# Designing a minibinder against a putative acetyltransferase

How do you grip a surface on which greasy side chains sit among positive charges? Burying the first is rewarding, but burying the second without a partner is costly. That was the problem posed by this site on a putative acetyltransferase, a helical stretch bordered by loops and strands. The structures here were modelled, so every effect on binding is a prediction, with no measurement behind it.

The target sequence was: MLHRLRLAIRKIARSFYTKKVIKSAAKTGVGIKVNFKTVVNKNTTLGNNFNSNGLIIIGRGKVSIGDNFHCGLGCYIITENHNHKGEKIPYDSTYIVKDTVIGDNVWLGINVTILPGVTIGEGVIVQAGSVVVNDVPPLSIVGGHPAKVFSHRDAEHYFQLKDNKQFH

The 80-residue minibinder began as: QSVKEIILMAVVLAVVQVAKDSSSEPYDPDDPDDEDGYYYGFTEDDIKDLIKMAFEAAEELMKELEEEEEKEEKKKKKKK

Predicted structure:
């Protein structure tokens, strides 16, 4: 009985968090699965099989996320900065807004931060705790602050799984 | 009876958990001091949605438990 109660609570929470994301986004695909508080903006587009354990999009910039996205807890996508090149120190009342593009089959580890204006290619893996400052080429495995490529997916293996639609 | 009480408790606990996660006040676009432009909290409609989802999940759980009881009774009849 106790384990069934725990499962029921998890189902309720997942359903609620998922509905909130679908209501908040501009567009979503099917199979959205949100397990913990996730905040998107009205300019966010999500693909099919979006999976989040806790992603917060900060700002009003456009965010496009492809199919089969997965992220761990504590992830952020920042889409705007205060303008330090304006008329006041440390910044003025204006903002610099930049768009974010994340391709298909991307996996973010826990506690990943993506800075404004980054494009992440398909099949990228971002190691836990990384800060992504620059664009990331497809199939790269990146880590650190700033995040740098330190490995790659095996391209033949990746495309074999993708072509056979073997997605989690 | 006892099953109904457990299911109702699950609904209450889920609502409490989500409410704890939504401690921030909603973004107010009419507030001139609210410059950050993002939303942390849950609206009244969000809470209504949560309650509806919790009751639907509780109903689903009750059906699963009833089906398991029917399977167990059928197994007992086959042993005789």
């Amino acid at each position: 009985m106790l384990h069934r109660l725990r499962l029921a609570i998890r189902k309720i929470a997942r359903s609620f968090y998922t509905k909130k994301v679908i209501k908040s986004a501009a567009k979503t695909g099917v199979g959205i699965k949100v397990n913990f508080k996730t905040v998107v903006n009205k300019n966010t587009t999500l693909g099919n099989n979006f999976n989040s354990n806790g992603l917060i999009i900060i700002g009003r910039g456009k965010v496009s996320i492809g199919d089969n996205f997965h992220c761990g807890l504590g992830c952020y996508i920042i889409t705007e900065n205060h303008n330090h090149k304006g008329e006041k120190i440390p910044y003025d009342s204006t903002y610099i807004v930049k768009d974010t593009v994340i391709g298909d089959n991307v996996w973010l580890g826990i506690n990943v931060t993506i800075l404004p204006g980054v494009t992440i290619g398909e099949g990228v893996i971002v190691q836990a705790g990384s800060v992504v400052v620059n664009d990331v080429p497809p199939l790269s495995i990146v880590g650190g602050h700033p995040a740098k490529v330190f490995s790659h997916r095996d391209a033949e293996h990746y495309f074999q799984l993708k072509d056979n639609k073997q997605f989690h | 009876q006892s099953v109904k009480e457990i299911i109702l408790m699950a609904v209450v606990l889920a609502v409490v958990q989500v409410a704890k996660d939504s401690s921030s006040e909603p973004y107010d676009p009419d507030d001139p001091d609210d410059e950050d432009g993002y939303y942390y909290g849950f609206t009244e409609d969000d809470i209504k949605d949560l309650i509806k989802m919790a009751f639907e999940a509780a109903e689903e759980l009750m059906k699963e438990l009833e089906e398991e009881e029917e399977k167990e009774e059928k197994k007992k009849k086959k042993k005789k």

The starting design had no reliable pose on the target. Every substitution was made in the binder, and each variant was compared with the incumbent, the best design up to that point.

## The binder's helices and connecting loop

The variant p.Asp46Ile + p.Asp49Tyr underperformed in silico. It exchanged two acids on the second helix for hydrophobic and aromatic side chains. Neither design docked convincingly, so contacts could not explain the result.

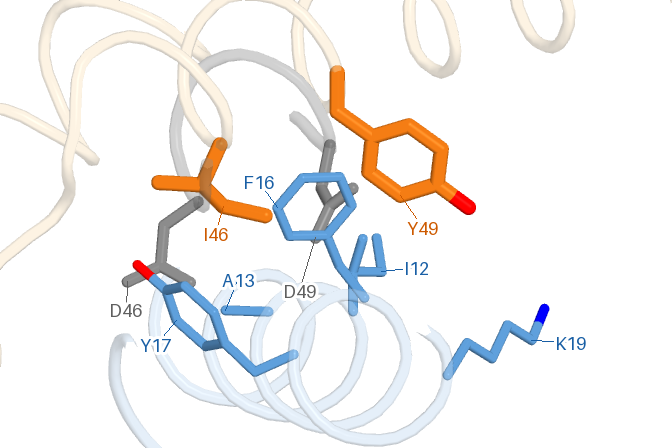
p.Asp46Ile + p.Asp49Tyr near target Phe16, Tyr17 and Lys19, with the old binder overlaid on the new pose (old side chains gray, new ones orange, target residues blue). Here and below, any dashes link polar atoms that lie close in one sampled model; a bond that most other predictions lack is treated as absent in the text.

With p.Asp49Gly, predicted binding was essentially unchanged, and the starting design stayed. The pose was still uncertain, so this said little about the value of the acid.

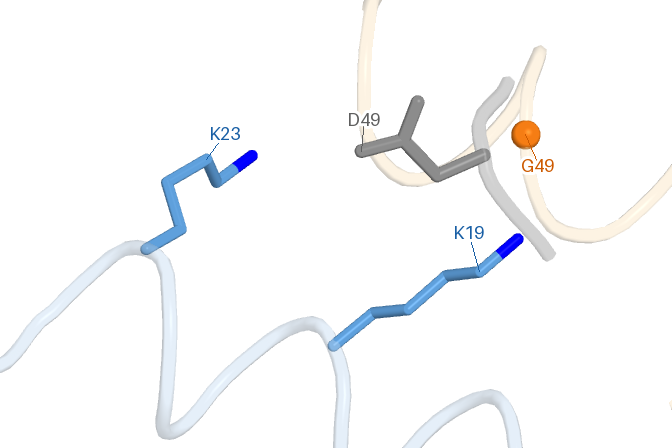
p.Asp49Gly with target Lys19 and Lys23.

Next, p.Ser22Pro + p.Phe42Gly was computed to be unfavorable. Proline can disrupt a helix and glycine loosens a loop, but without a trustworthy pose either explanation was conjecture.

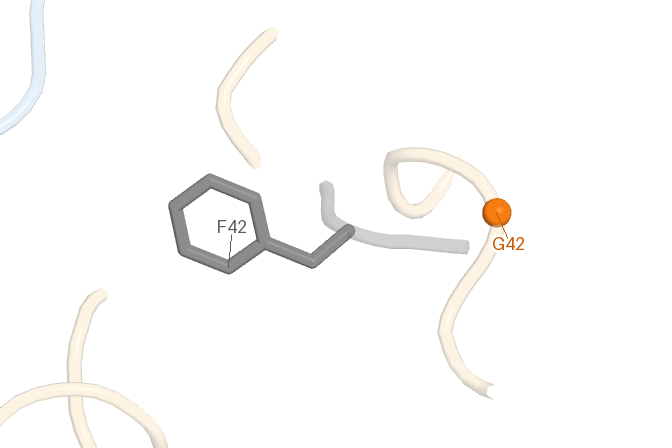
p.Phe42Gly, with the old binder overlaid on the new pose and no target residue close enough to draw.

The loop substitution p.Glu35Lys was predicted to boost binding greatly and became the incumbent. A credible pose appeared, yet the new lysine only grazed target Tyr95, too little contact to explain so large a gain.

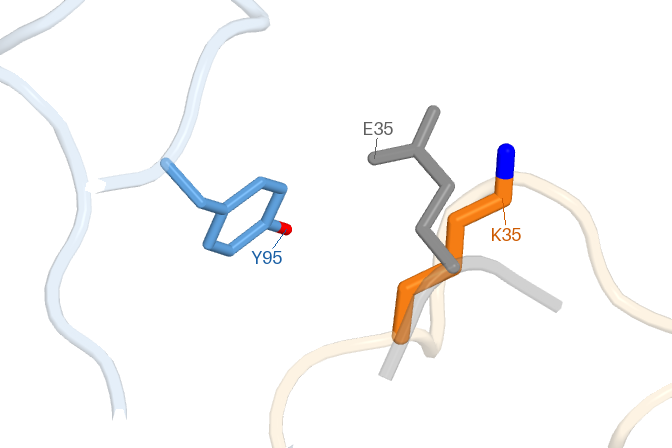
p.Glu35Lys beside target Tyr95.

## Target Phe16, Tyr17 and the neighboring loop

With p.Val18Ile, the modelled interface improved, and the substitution was kept. Both side chains lay on the first helix against target Ala13, Phe16 and Tyr17, so isoleucine's extra carbon probably filled that patch better. Packing also shifted nearby: binder Val11 replaced Ala14 against target Ile12, Leu61 replaced Ile6 against target Leu5, and Leu65 lost its packing on target Arg4.

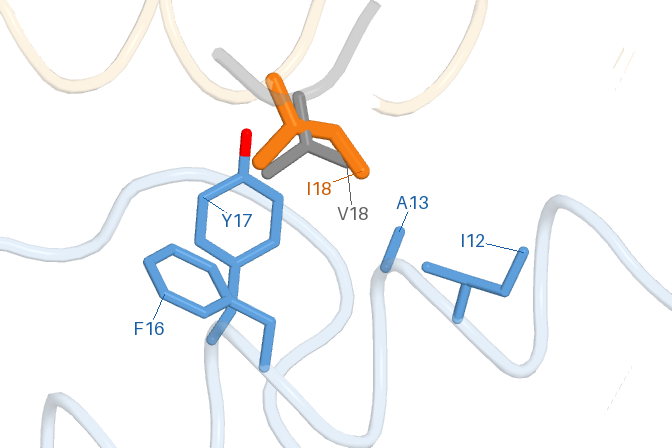
p.Val18Ile among target Ile12, Ala13, Phe16 and Tyr17.

The variant p.Tyr40His underperformed badly in silico. This loop tyrosine had rested against target Lys20, Lys37 and Val39, with its backbone hydrogen-bonded to Lys20. Histidine held no lasting contact, and binder Asp21 lost its backbone hydrogen bond to target Lys37. The smaller, more polar ring presumably suited valine and the lysines' hydrocarbon stems less well.

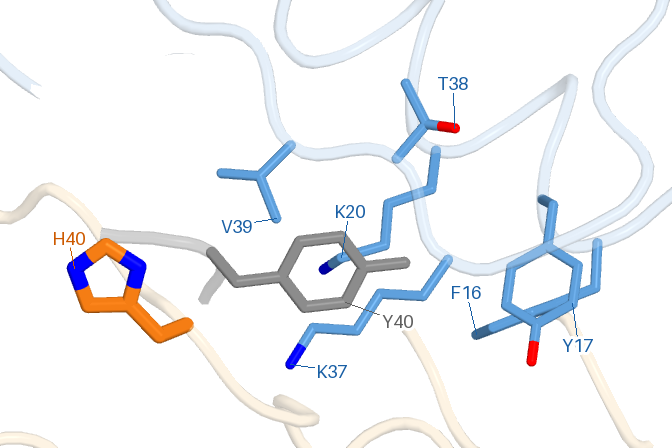
p.Tyr40His near target Lys20, Lys37 and Val39.

The pair p.Ser23Ala + p.Ser24Lys was computed to be favorable and was carried forward. Position 23 made no persistent target contact before or after. Position 24 kept its backbone hydrogen bond to target Lys37 but gave up the serine's side-chain bond. The contacts did not explain the gain, though alanine may have steadied the end of the first helix.

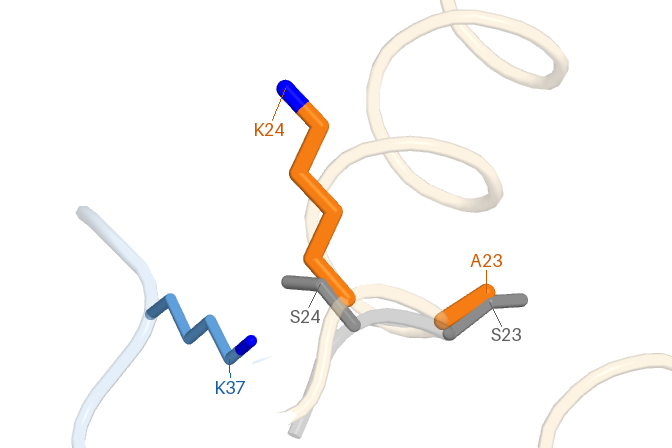
p.Ser23Ala + p.Ser24Lys with target Lys37.

## The target's helical face and the binder's aromatic loop

On the second helix, p.Met53Ile + p.Ala57Glu outperformed the incumbent in silico and replaced it. Met53 had touched target Ser15, Phe16 and Lys19, whereas isoleucine exchanged Lys19 for Ile12. Glu57 kept the alanine's contact with target Ile12 and also reached Lys11. Closer hydrophobic packing and an acid near a lysine were both plausible benefits, but their shares could not be separated.

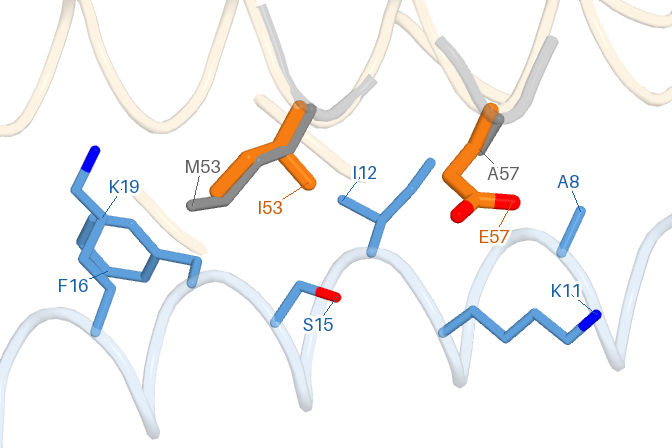
p.Met53Ile + p.Ala57Glu facing target Lys11, Ile12, Ser15 and Phe16.

For p.Tyr40Phe + p.Glu57Ser, the modelled interface deteriorated. Phenylalanine kept the tyrosine's packing and added target Tyr17, but lost the backbone hydrogen bond to target Lys20. Serine bonded to the backbone of target Ala8 while letting go of Lys11. Either loss could have mattered.

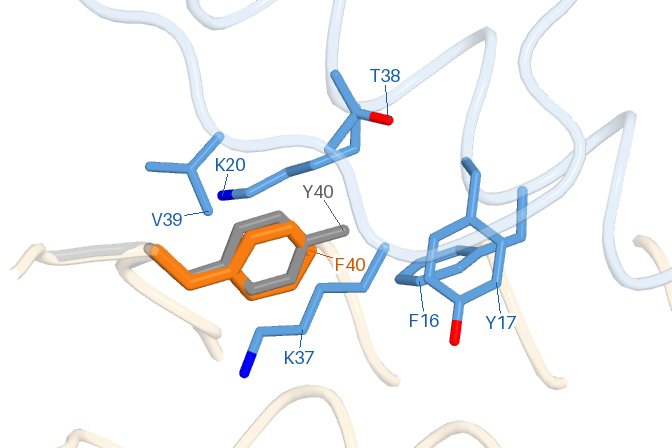
p.Tyr40Phe near target Tyr17, Lys20, Lys37 and Val39.

The variant p.Tyr38Glu + p.Tyr39His was predicted to diminish binding. Binder Tyr38 had hydrogen-bonded to target Lys37 and packed against Lys37, Val39 and Ile56. Glutamate retained none of this, despite a charge complementary to lysine. Binder position 39 only skimmed the target in both designs, making the loss of Tyr38 the likelier cause.

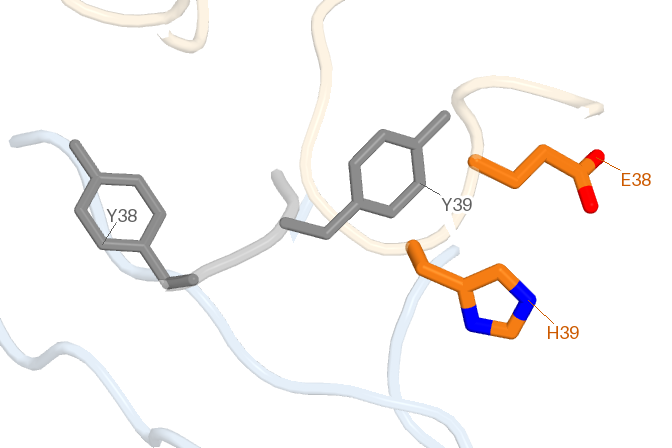
p.Tyr38Glu + p.Tyr39His, with the old binder overlaid on the new pose and no target residue within drawing range.

Then p.Val11Met + p.Asp46Val was computed to be strongly unfavorable. Binder Val11 had lain against target Ile12, while Asp46 had touched Phe16 and formed salt bridges with Lys20 and Lys23. Afterwards the pose was no longer dependable. Removing the lysines' partner was a plausible cause, but the longer methionine might also have fitted poorly.

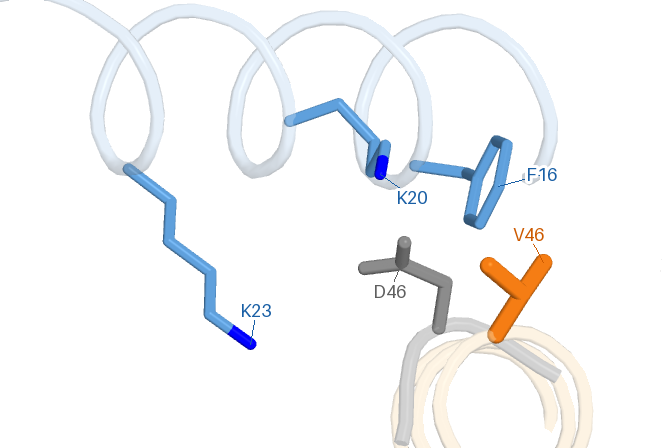
p.Asp46Val with target Phe16, Lys20 and Lys23.

## Target His82 and Lys37

On its own, p.Asp36Leu underperformed in silico. The loop aspartate had hydrogen-bonded to target His82. Leucine instead touched target Glu80, Asn81, His82 and Tyr95, while binder Tyr38 lost its hold on target Lys37. Hydrophobic contact with this largely polar patch apparently could not replace the lost hydrogen bonds.

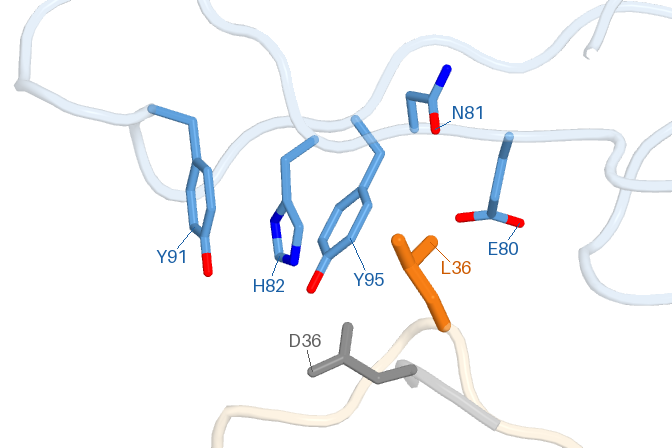
p.Asp36Leu among target Glu80, Asn81, His82 and Tyr95.

The substitution p.Asp33Asn was computed to be about neutral and was not adopted. Neither side chain stayed in contact with the target, which suggested that this loop charge mattered little.

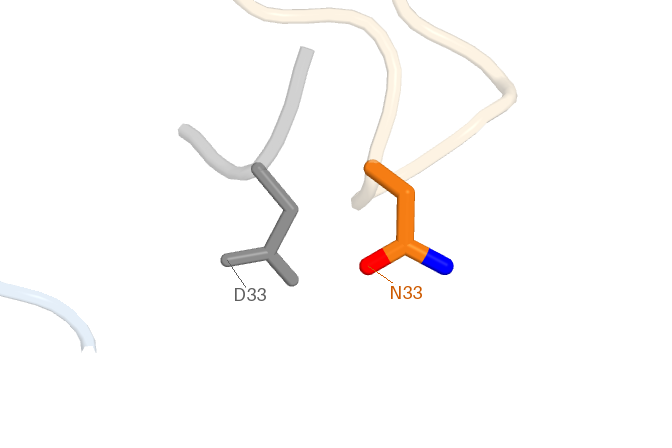
p.Asp33Asn, with the old binder overlaid on the new pose and no target residue near enough to show.

With p.Lys24Trp + p.Leu50Met, the modelled interface deteriorated sharply. Tryptophan kept the backbone bond to target Lys37 and added packing on Ile56, and methionine touched target Phe16 as leucine had. However, binder Asp36 parted from target His82, and binder Tyr38 from target Lys37. The bulky indole may have displaced the loop, although it was never tested alone.

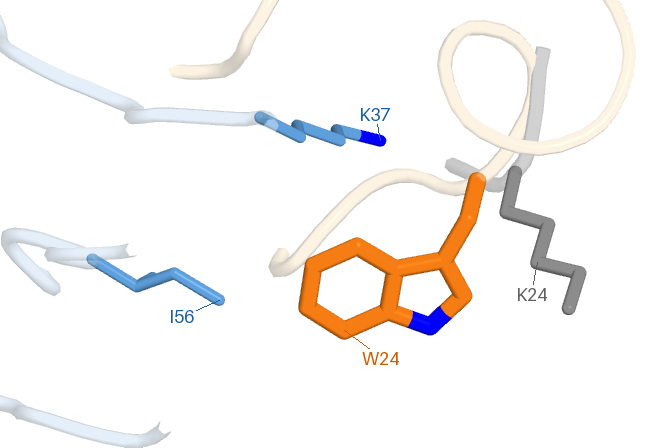
p.Lys24Trp beside target Lys37 and Ile56.

The combination p.Ser22Ala + p.Asp36Leu was predicted to diminish binding. Where serine had only brushed the target, Ala22 packed against Phe16 and made a backbone hydrogen bond to Lys37. This time Leu36 merely grazed target Ile58 and Glu80. As in the earlier leucine variant, the hydrogen bonds to target His82 and from binder Tyr38 to target Lys37 disappeared, pointing to a shared cause.

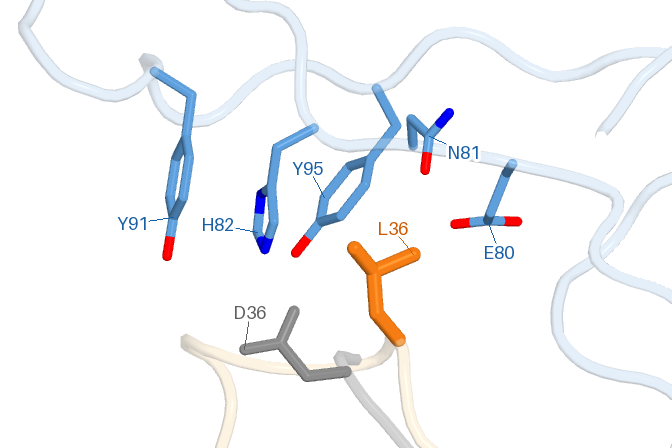
p.Asp36Leu near target Glu80, His82 and Tyr95.

## The target's helix and its flanks

The variant p.Ile18Lys + p.Ser22Val fell far below the incumbent in silico. Ile18's packing on target Ala13, Phe16 and Tyr17 vanished, and neither new residue kept a stable contact. The pose shifted, breaking the backbone bonds from binder Asp21 and Lys24 to target Lys37. A charge on that hydrophobic patch was the likely culprit, though valine may have contributed.

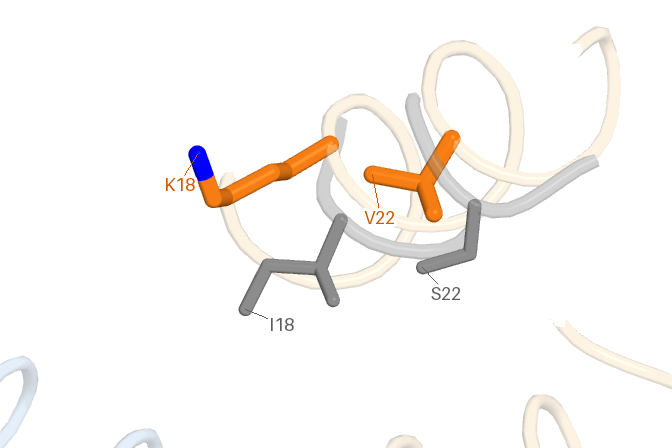
p.Ile18Lys + p.Ser22Val, with the old binder overlaid on the new pose and no target residue close enough to draw.

The pair p.Tyr40Trp + p.Leu65Gln was computed to be unfavorable. Tryptophan preserved the packing on target Lys20, Lys37 and Val39 but, like histidine and phenylalanine, lost the backbone bond to Lys20. The binder's Asp36 and Tyr38 hydrogen bonds also broke. Gln65 settled against target Met1, which leucine had touched only lightly. Tyrosine may have positioned the loop best, but the glutamine's effect was not isolated.

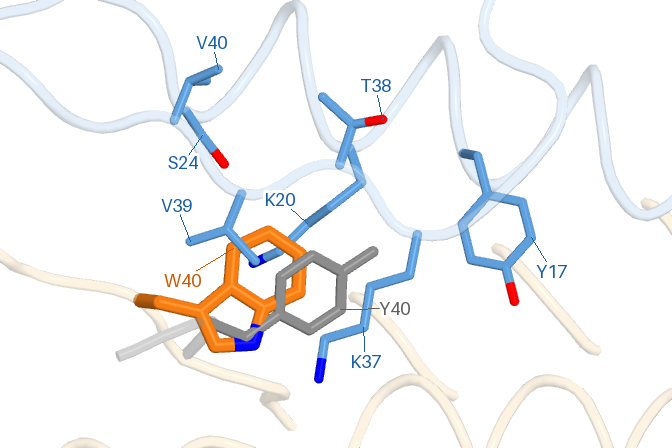
p.Tyr40Trp near target Tyr17, Lys20, Lys37 and Val39.

## What this target wants from a binder

The best design carried p.Val18Ile + p.Ser23Ala + p.Ser24Lys + p.Glu35Lys + p.Met53Ile + p.Ala57Glu. It had a confidently modelled interface and far outperformed the start in silico.

Its sequence was: QSVKEIILMAVVLAVVQIAKDSAKEPYDPDDPDDKDGYYYGFTEDDIKDLIKIAFEEAEELMKELEEEEEKEEKKKKKKK

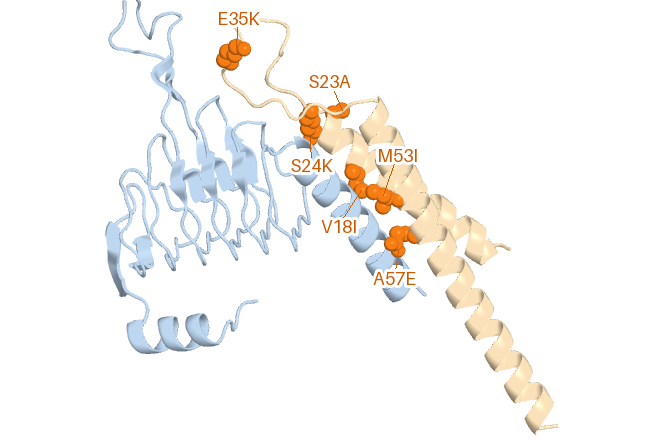
The final complex, with the target pale blue, the binder pale orange and side chains that differ from the start as orange spheres.

The predictions favored hydrophobic side chains against the target's helical face. Binder Ile18 covered target Ala13, Phe16 and Tyr17, while Val11, Phe42, Leu50 and Ile53 gathered around target Ile12 and Phe16.

Acids lined the basic rim. Binder Asp46 paired with target Lys20 and Lys23, Asp49 with Lys19 and Lys23, and Glu64 and Glu68 with Arg4, while Glu57 lay against Lys11. These roles rested mainly on the modelled contacts, since none of the acids was varied alone in a reliable pose.

In the binder's loop, the predictions favored lysine at 35, aspartate at 36 for target His82, and tyrosines at 38 and 40 around target Lys37 and Val39. They argued against histidine at 40 and leucine at 36 and, less directly, against a charge at 18, a hydrophobic residue at 46 or a bulky ring at 24. Added packing was not predicted to pay when it came at the cost of the loop's hydrogen bonds.